Mutating a minibinder against a VOC family protein

The target was a VOC family protein from Actinomycetota.

Target sequence: MLYYVSLNVSDIERSGSFYDAVLAPLGWRRQEDSPEVISWGMNRPALYITRSDASRPGFGKVSFPANSIPAVKASYESGLSNGGEPVAEPGAAPAHGGRSYAARLRDPDGYEVEIVSAPE

Starting binder: MELPKLTKEQIEIAISYLDEELKKFDEKLKDDEKVNVAVLAFDKNGNLILPISFNSDDATVKEVKKEIKKIKEKLKKQ

Here is the predicted structure of the unmutated complex.
């Protein structure tokens, strides 16, 4: 039942800039890149965004792992500078099941984006 | 792709994550609303752990909640 997932976004260039900013410190790069669809991943496409003319606010949360606390901070700050809105500043996270370090943003369409560095 | 095998700790975190999102849906959205919804998580290799995404034209909040509950049941059975 596992399949790819795509976020519907109202402005693909705006969302593209946001996800570039958030994902680069995490080691992700654009894979597919067109006027209708952009994807990011390390070695292959993982996250997709798709342009949608039926614009509605996004809801829910997308969580990305980070390898370090500095990566969480860099991702958060870069996302804020590229169309993101703050939801939770980088800090010790109340992540279930352990001690984590996390930050949370809202993307240009309203999807929450979380960056989490799990305990060593 | 199939739902990945998760460790016991990952399953506990995933279930807690899904329960949190279900609570937000109940607080903020009506069951018959059409929504753009994503509840996604990736592992350190970029593989999907939680693969929930619905377009506004394709799914209501009720349908999204039903799918989340199905995923929770599958995780509990791992």
């Amino acid at each position: 039942m596992l399949y790819y997932v795509s976020l519907n976004v109202s402005d693909i260039e705006r969302s593209g800039s946001f996800y570039d900013a958030v994902l680069a410190p995490l080691g992700w790069r654009r894979q597919e890149d067109s006027p209708e669809v952009i994807s990011w991943g390390m070695n292959r496409p993982a996250l997709y965004i798709t342009r949608s003319d039926a614009s509605r606010p996004g809801f829910g949360k997308v969580s990305f792992p980070a390898n370090s606390i500095p990566a969480v901070k860099a991702s958060y700050e870069s996302g804020l500078s590229n169309g993101g809105e703050p939801v939770a500043e980088p800090g010790a996270a109340p992540a279930h099941g352990g001690r984590s370090y996390a930050a949370r943003l809202r993307d240009p369409d309203g999807y929450e984006v979380e960056i989490v560095s799990a305990p060593e | 792709m199939e739902l990945p095998k998760l460790t016991k700790e990952q399953i506990e975190i995933a279930i807690s994550y899904l329960d949190e999102e279900l609570k937000k849906f109940d607080e903020k959205l009506k069951d018959d609303e059409k929504v753009n919804v994503a509840v996604l998580a990736f592992d350190k290799n970029g593989n999907l752990i939680l693969p929930i995404s619905f377009n506004s034209d394709d799914a209501t909040v009720k349908e999204v909640k039903k799918e989340i509950k199905k995923i929770k049941e599958k995780l509990k059975k791992q």

All structures and binding outcomes here came from prediction, and none was measured.

Round 1 tested A38V. The binder's A38, in its first strand, formed backbone hydrogen bonds with target F59 and K61 and rested against target Y111. Introducing A38V decreased the predicted affinity relative to the starting binder, the initial baseline. The variant could not be placed reliably on the target. A branched side chain may have been too bulky where the backbones ran so close.

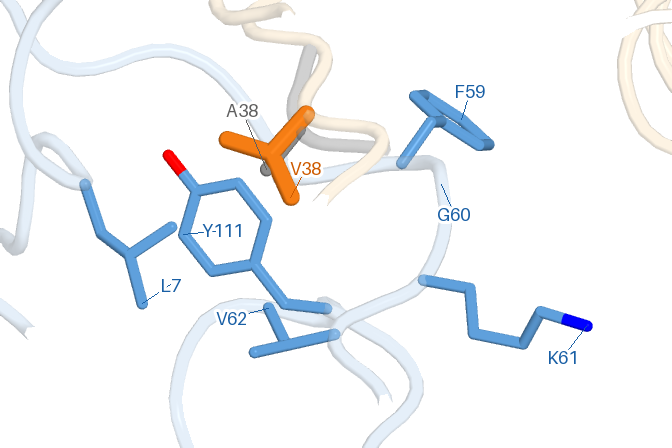
A38V near target F59, K61 and Y111, with the old side chain in gray, the new one in orange and target residues in blue. Dashes in these pictures mark polar contacts in a single prediction; the text counts only contacts that most of the models share.

Round 2 tried L40F. On the same binder strand, L40 lay against target V5 and V62 and paired its backbone with target K61 and S63. The mutation appeared unfavorable to predicted binding. No dependable arrangement of the complex emerged, suggesting that this hydrophobic site lacked room for an aromatic ring.

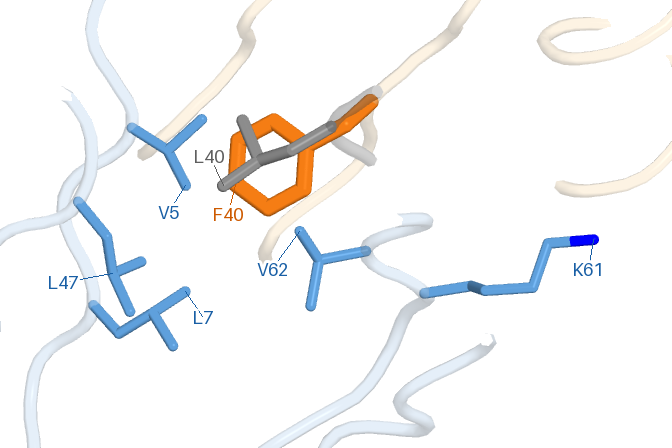
L40F beside target V5, L7, L47 and V62.

Round 3 combined E12Y + L29K. The binder's E12, in the first helix, had no lasting target contact, while its loop residue L29 touched target F59. Predicted binding after the pair deteriorated sharply. The binder's position became uncertain. Lysine may have been a poor partner for the phenylalanine ring, but the effects of the two mutations could not be separated.

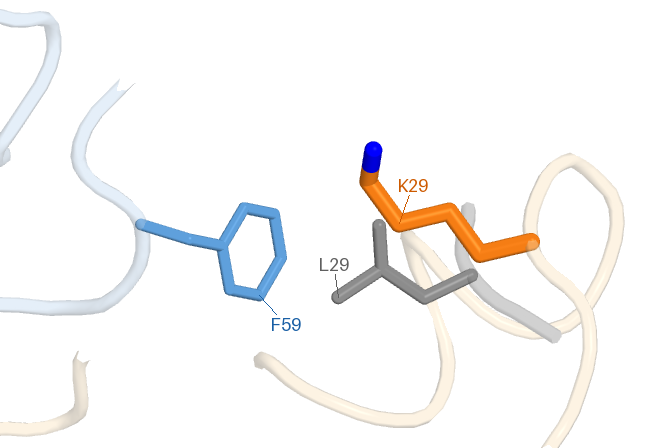
L29K near target F59, with the variant laid onto the earlier design's pose.

Round 4 made F42D. The binder's strand residue F42 nestled among target W28, A46, L47 and F64, with its backbone bonded to target S63. Introducing F42D greatly decreased the predicted affinity. No trustworthy complex was obtained, probably because a small, charged aspartate could neither fill that hydrophobic pocket nor stay hydrated in it.

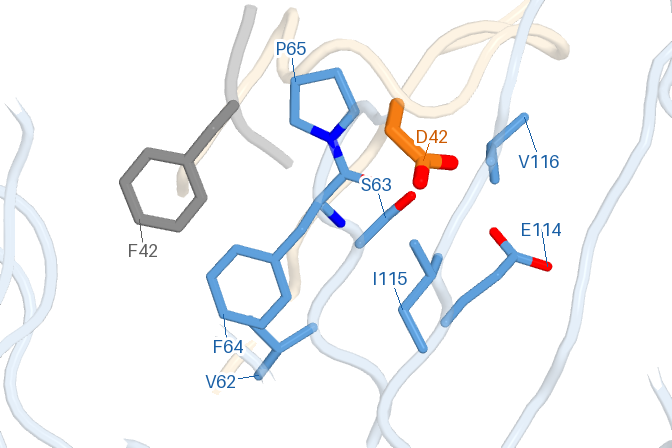
F42D near target V62, S63, F64 and P65, with the variant laid onto the earlier design's pose.

Round 5 reversed a charge with K74E. K74 sat in the binder's second helix without any persistent target contact. The mutation seemed inconsequential for predicted binding and was not kept. The glutamate also stayed clear of the target, which likely explained why the charge mattered so little.

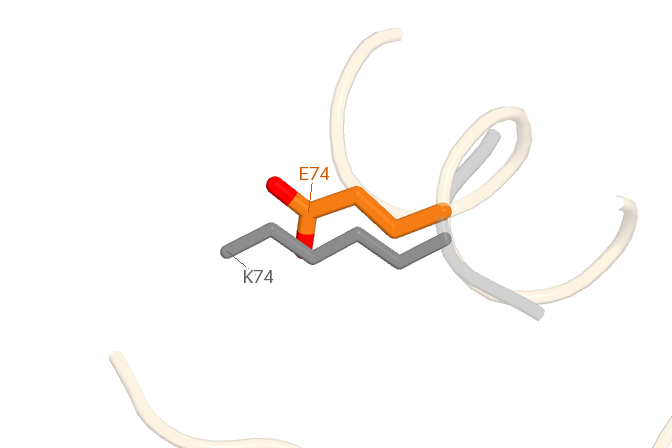
K74E, with the old binder laid onto the new pose and no target residue close enough to draw.

Round 6 tested L40V, shortening the binder side chain that met target V5 and V62. Predicted binding improved greatly, and this variant became the baseline. Valine kept both contacts and the backbone bonds to target K61 and S63. Elsewhere, binder V35 reached target F59 and binder N36 reached target Y111, although the salt bridge from binder E20 to target K61 was lost. Valine is compact and favors strand geometry, so it may have let the paired strands sit together more comfortably.

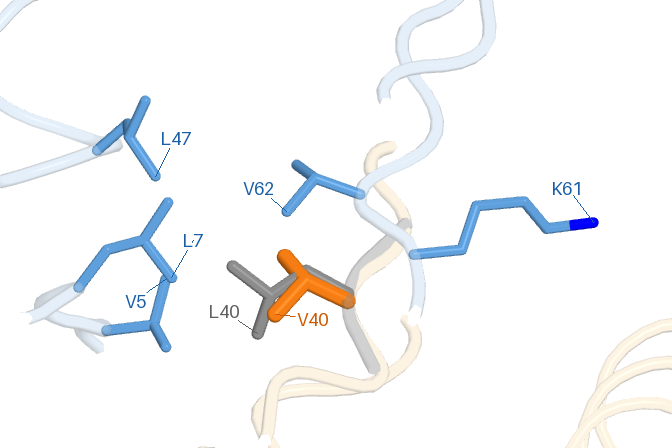
L40V beside target V5, L7, L47 and V62.

Round 7 paired L29F + V40I. In the baseline, binder L29 touched target F59, and binder V40 touched target V5 and V62. Introducing the pair greatly decreased the predicted affinity. Both new residues kept their partners, but the backbone of binder K34 lost a hydrogen bond to target R56. Added bulk at either position could have been responsible.

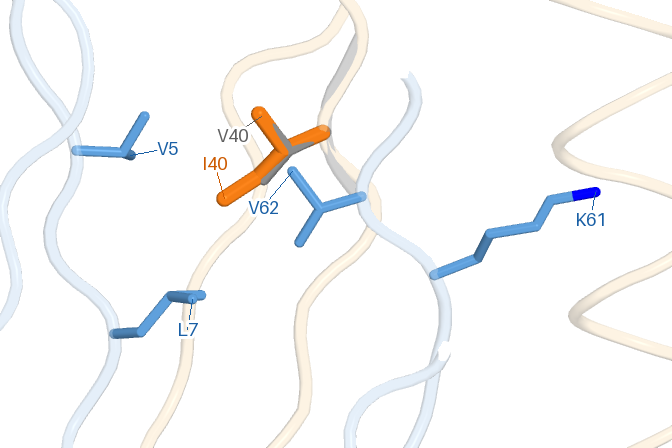
V40I near target V5, L7, K61 and V62.

Round 8 took L29F alone, changing the binder leucine next to target F59 while keeping V40. It appeared highly unfavorable to predicted binding. The new ring still met target F59, and the bond from binder K34 to target R56 disappeared again, so the larger side chain may have displaced the loop. L29F was enough to account for the previous loss, leaving the effect of V40I unresolved.

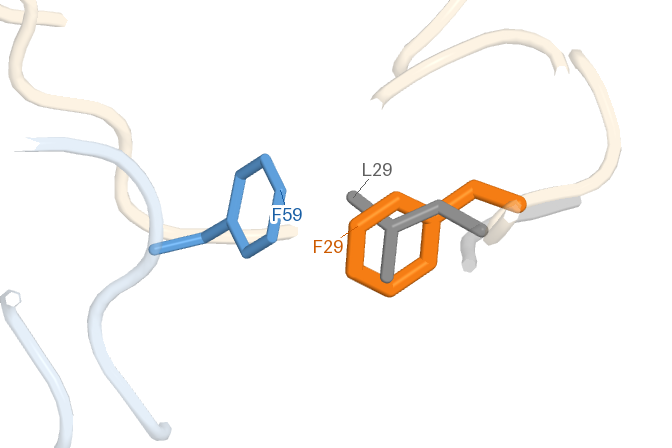
L29F next to target F59.

Round 9 tried A41P. The binder's A41 lay between V40 and F42 in the strand and only grazed target S63. Predicted binding deteriorated severely. Proline made no stable target contact, and neighboring F42 lost touch with target W28 and A46 while meeting target S63 and V116. Proline lacks a backbone NH and restricts the chain, so it probably distorted the strand and shifted F42 in its pocket.

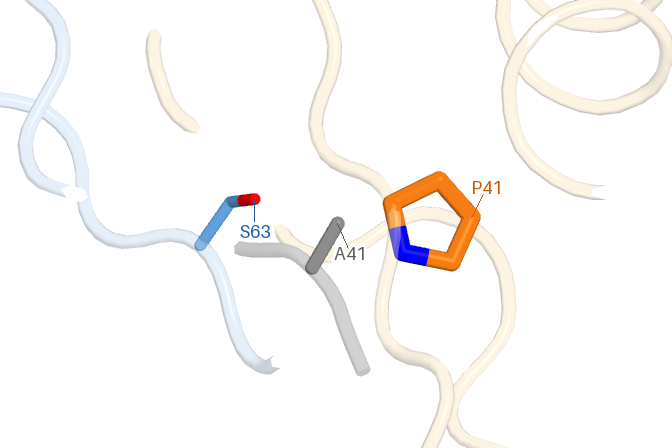
A41P next to target S63.

Round 10 tested N36Q. The binder's loop residue N36 hydrogen-bonded to the backbone of target R56, paired its own backbone with target P57 and F59, and touched target Y111. Introducing N36Q decreased the predicted affinity. Glutamine kept the backbone pairing and bonded to target N8, but it merely leaned on R56 and no longer met Y111. The extra carbon likely carried the amide past the spot that suited asparagine.

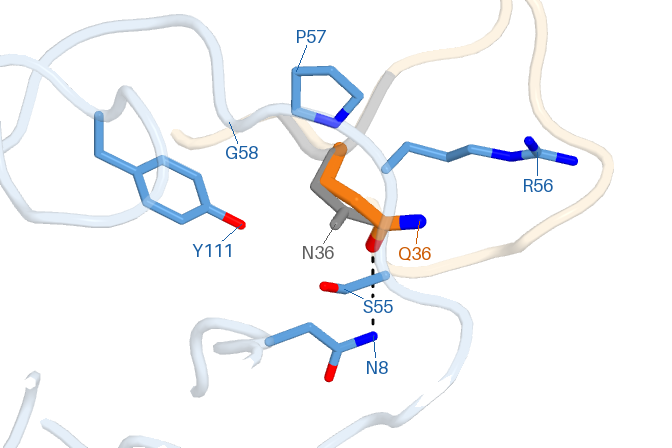
N36Q among target N8, R56, P57 and Y111.

Round 11 made V40Q at the binder position facing target V5 and V62. The mutation seemed unfavorable to predicted binding. Glutamine preserved the backbone bonds and the contact with V62 but lost V5, and binder L48 came away from target Y3 and Y4. A longer, polar side chain was probably a poor match for this nonpolar patch.

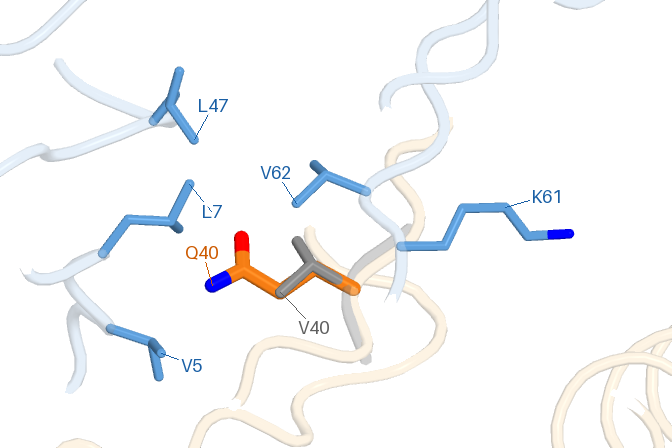
V40Q near target V5, L7, L47 and V62.

Round 12 tried F25R. F25, in the binder's first helix, rested against target F59. Predicted binding deteriorated after the change. Arginine still reached F59, but contacts along the helix rearranged, with binder Y17 losing target S63 and its bond to the backbone of target K61. A flexible, charged side chain may have seated the helix less well than the ring had.

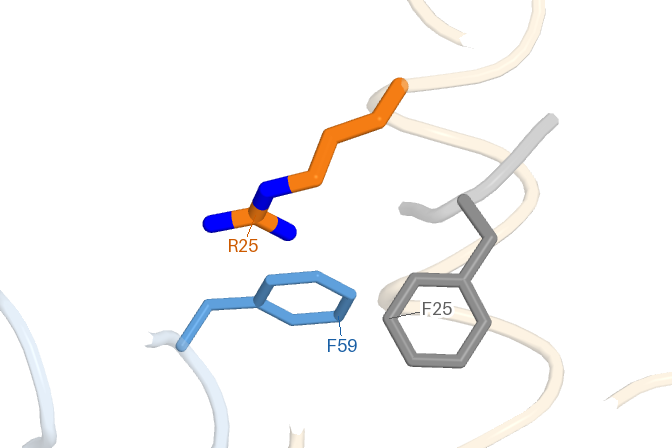
F25R near target F59, with the old binder laid onto the new pose.

Round 13 tested N36R, replacing the binder asparagine that engaged target R56, P57, F59 and Y111. Introducing N36R decreased the predicted affinity. Arginine formed a salt bridge with target D109 and bonded to the backbone of target N8 and R56, yet it gave up the pairing with P57 and the contact with Y111. As with glutamine, a longer side chain apparently gained new partners at the expense of a close fit.

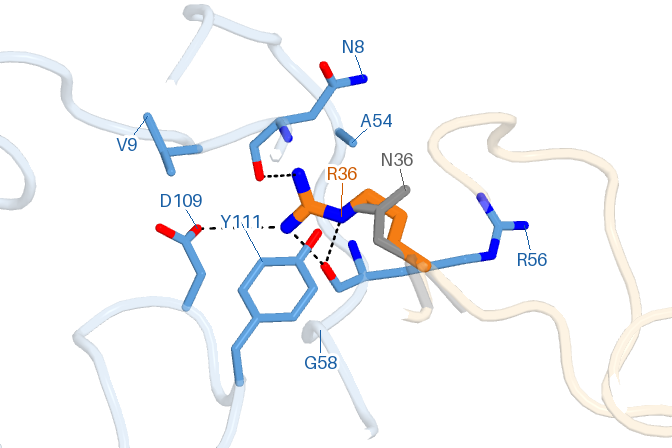
N36R among target N8, A54, R56, D109 and Y111.

Round 14 made V40P. Besides touching target V5 and V62, binder V40 bonded through its backbone to target K61 and S63. The mutation appeared highly unfavorable to predicted binding. The variant found no convincing position on the target, most likely because proline removed an NH needed to pair the strands.

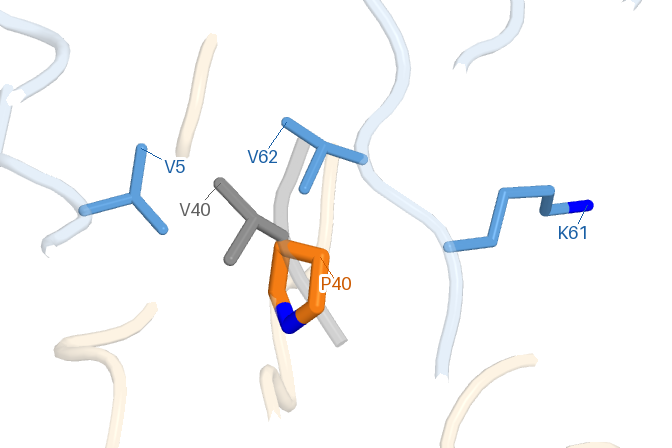
V40P near target V5, K61 and V62.

Round 15 tried S56Y. The binder's S56, in a loop, lay against the target's R56. Predicted binding deteriorated markedly. Tyrosine held no consistent target contact, and binder K34 also lost its bond to R56. The ring may have been too large to occupy the serine's place.

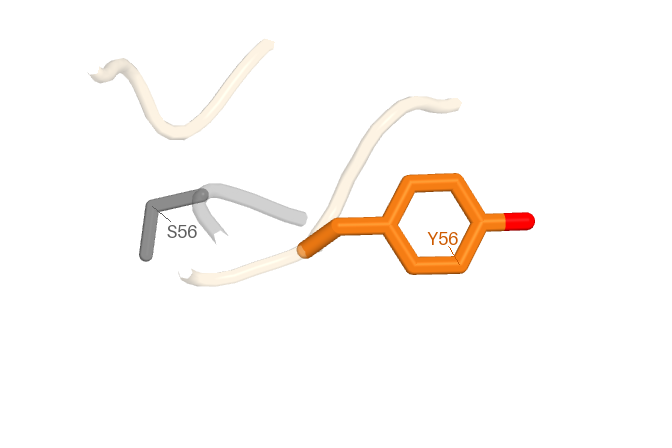
S56Y, with the old binder laid onto the new pose and no target residue close enough to draw.

Round 16 combined L3T + L29M, both in binder loops. The backbone of L3 hydrogen-bonded to target Y3, and L29 touched target F59. Introducing the pair greatly decreased the predicted affinity. Threonine lost the bond to Y3, while methionine stayed against F59 and binder K34 again released target R56. Either mutation, or both, could have caused the decline.

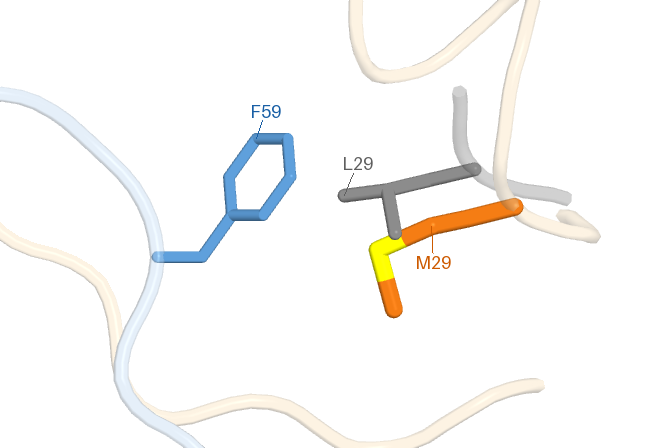
L29M next to target F59.

Round 17 tested F42L, changing the binder ring held among target W28, A46, L47 and F64. It seemed strongly unfavorable to predicted binding. Leucine retained W28, F64 and the backbone bond to target S63 but no longer reached A46 or L47. Together with F42D, this suggested that the pocket needed a side chain that was large as well as hydrophobic.

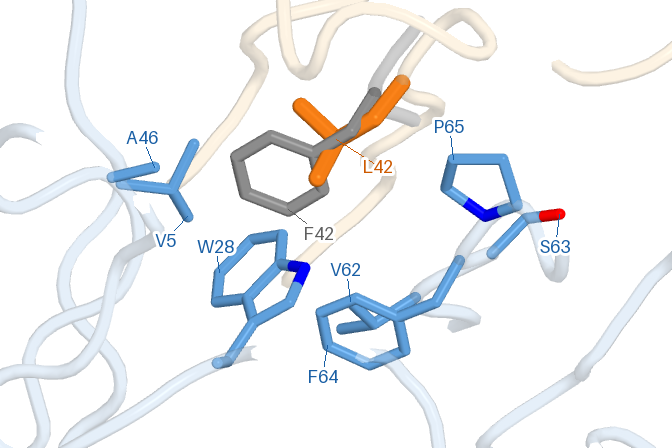
F42L among target W28, A46, S63 and F64.

Round 18 made A41I at the binder strand position that only brushed target S63. Predicted binding improved, and the mutation joined L40V in the baseline. Isoleucine made firmer contact with S63. Binder Y17 traded its bond to the backbone of target K61 for bonds to target S63 and E114, and the salt bridge from binder E20 to K61 returned. Those shifts had also occurred in variants that fared worse, so the likelier explanation was isoleucine's added contact or its preference for strands, which proline lacks.

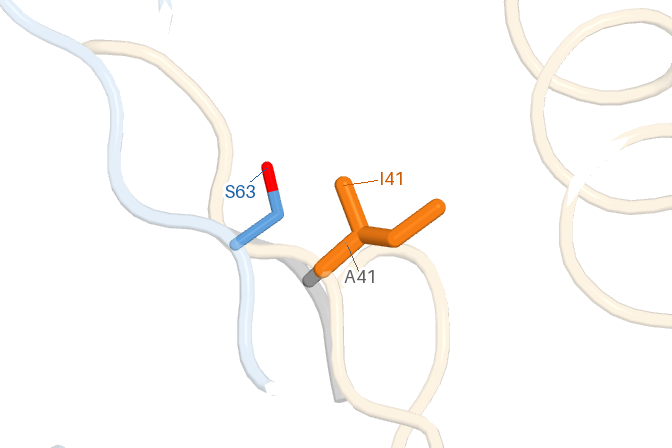
A41I next to target S63.

Round 19 paired Y17I + L48V. The binder's helix residue Y17 touched target K61, S63 and H96 and hydrogen-bonded to target S63 and E114, while its loop residue L48 met target Y3, Y4 and V5. Introducing the pair increased the predicted affinity, and both were kept. I17 only skimmed K61 and H96, V48 retained Y3 and Y4, and binder I41 lost its contact with S63. The backbone of binder L3 bonded to target Y3. These mostly thinner contacts did not explain the gain, and neither mutation could be credited alone.

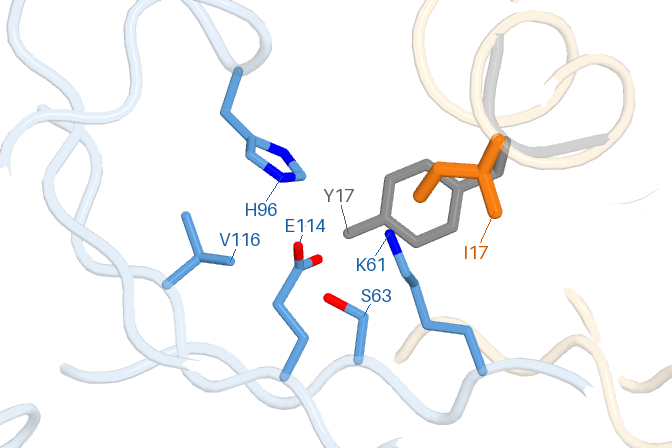
Y17I near target K61, S63, H96 and E114.

The best design overall carried Y17I + L40V + A41I + L48V. It had a confidently modelled interface and was predicted to bind far better than the starting binder.

Final binder: MELPKLTKEQIEIAISILDEELKKFDEKLKDDEKVNVAVVIFDKNGNVILPISFNSDDATVKEVKKEIKKIKEKLKKQ

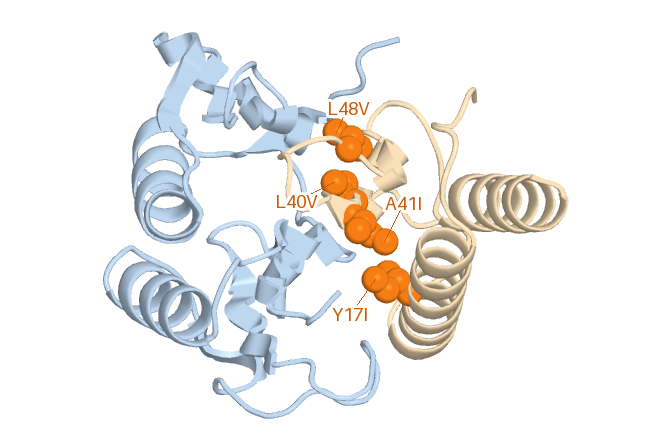
The final complex, with the target in pale blue, the binder in pale orange and side chains that differ from the start as orange spheres.

Overall, the predictions favored a binder strand whose positions 38, 40 and 42 paired through the backbone with target F59, K61 and S63. They favored a small alanine at 38 beside target Y111, a compact valine at 40 against target V5 and V62, and a full phenylalanine ring at 42 in the pocket of target W28, A46, L47 and F64. Isoleucine did better than alanine at 41. Around that strand, they favored binder N36 against the target's 56 to 59 loop, the hydrophobic binder residues F25 and L29 near target F59 and G60, and serine over tyrosine at binder position 56. Isoleucine at 17 and valine at 48 were supported only as a pair.

The predictions disfavored proline at binder positions 40 and 41, extra bulk at 29 or 38, longer side chains at 36, aromatic or polar residues at 40, smaller residues at 42, and charge at 25 or 42. New salt bridges were not enough to offset a poorer fit.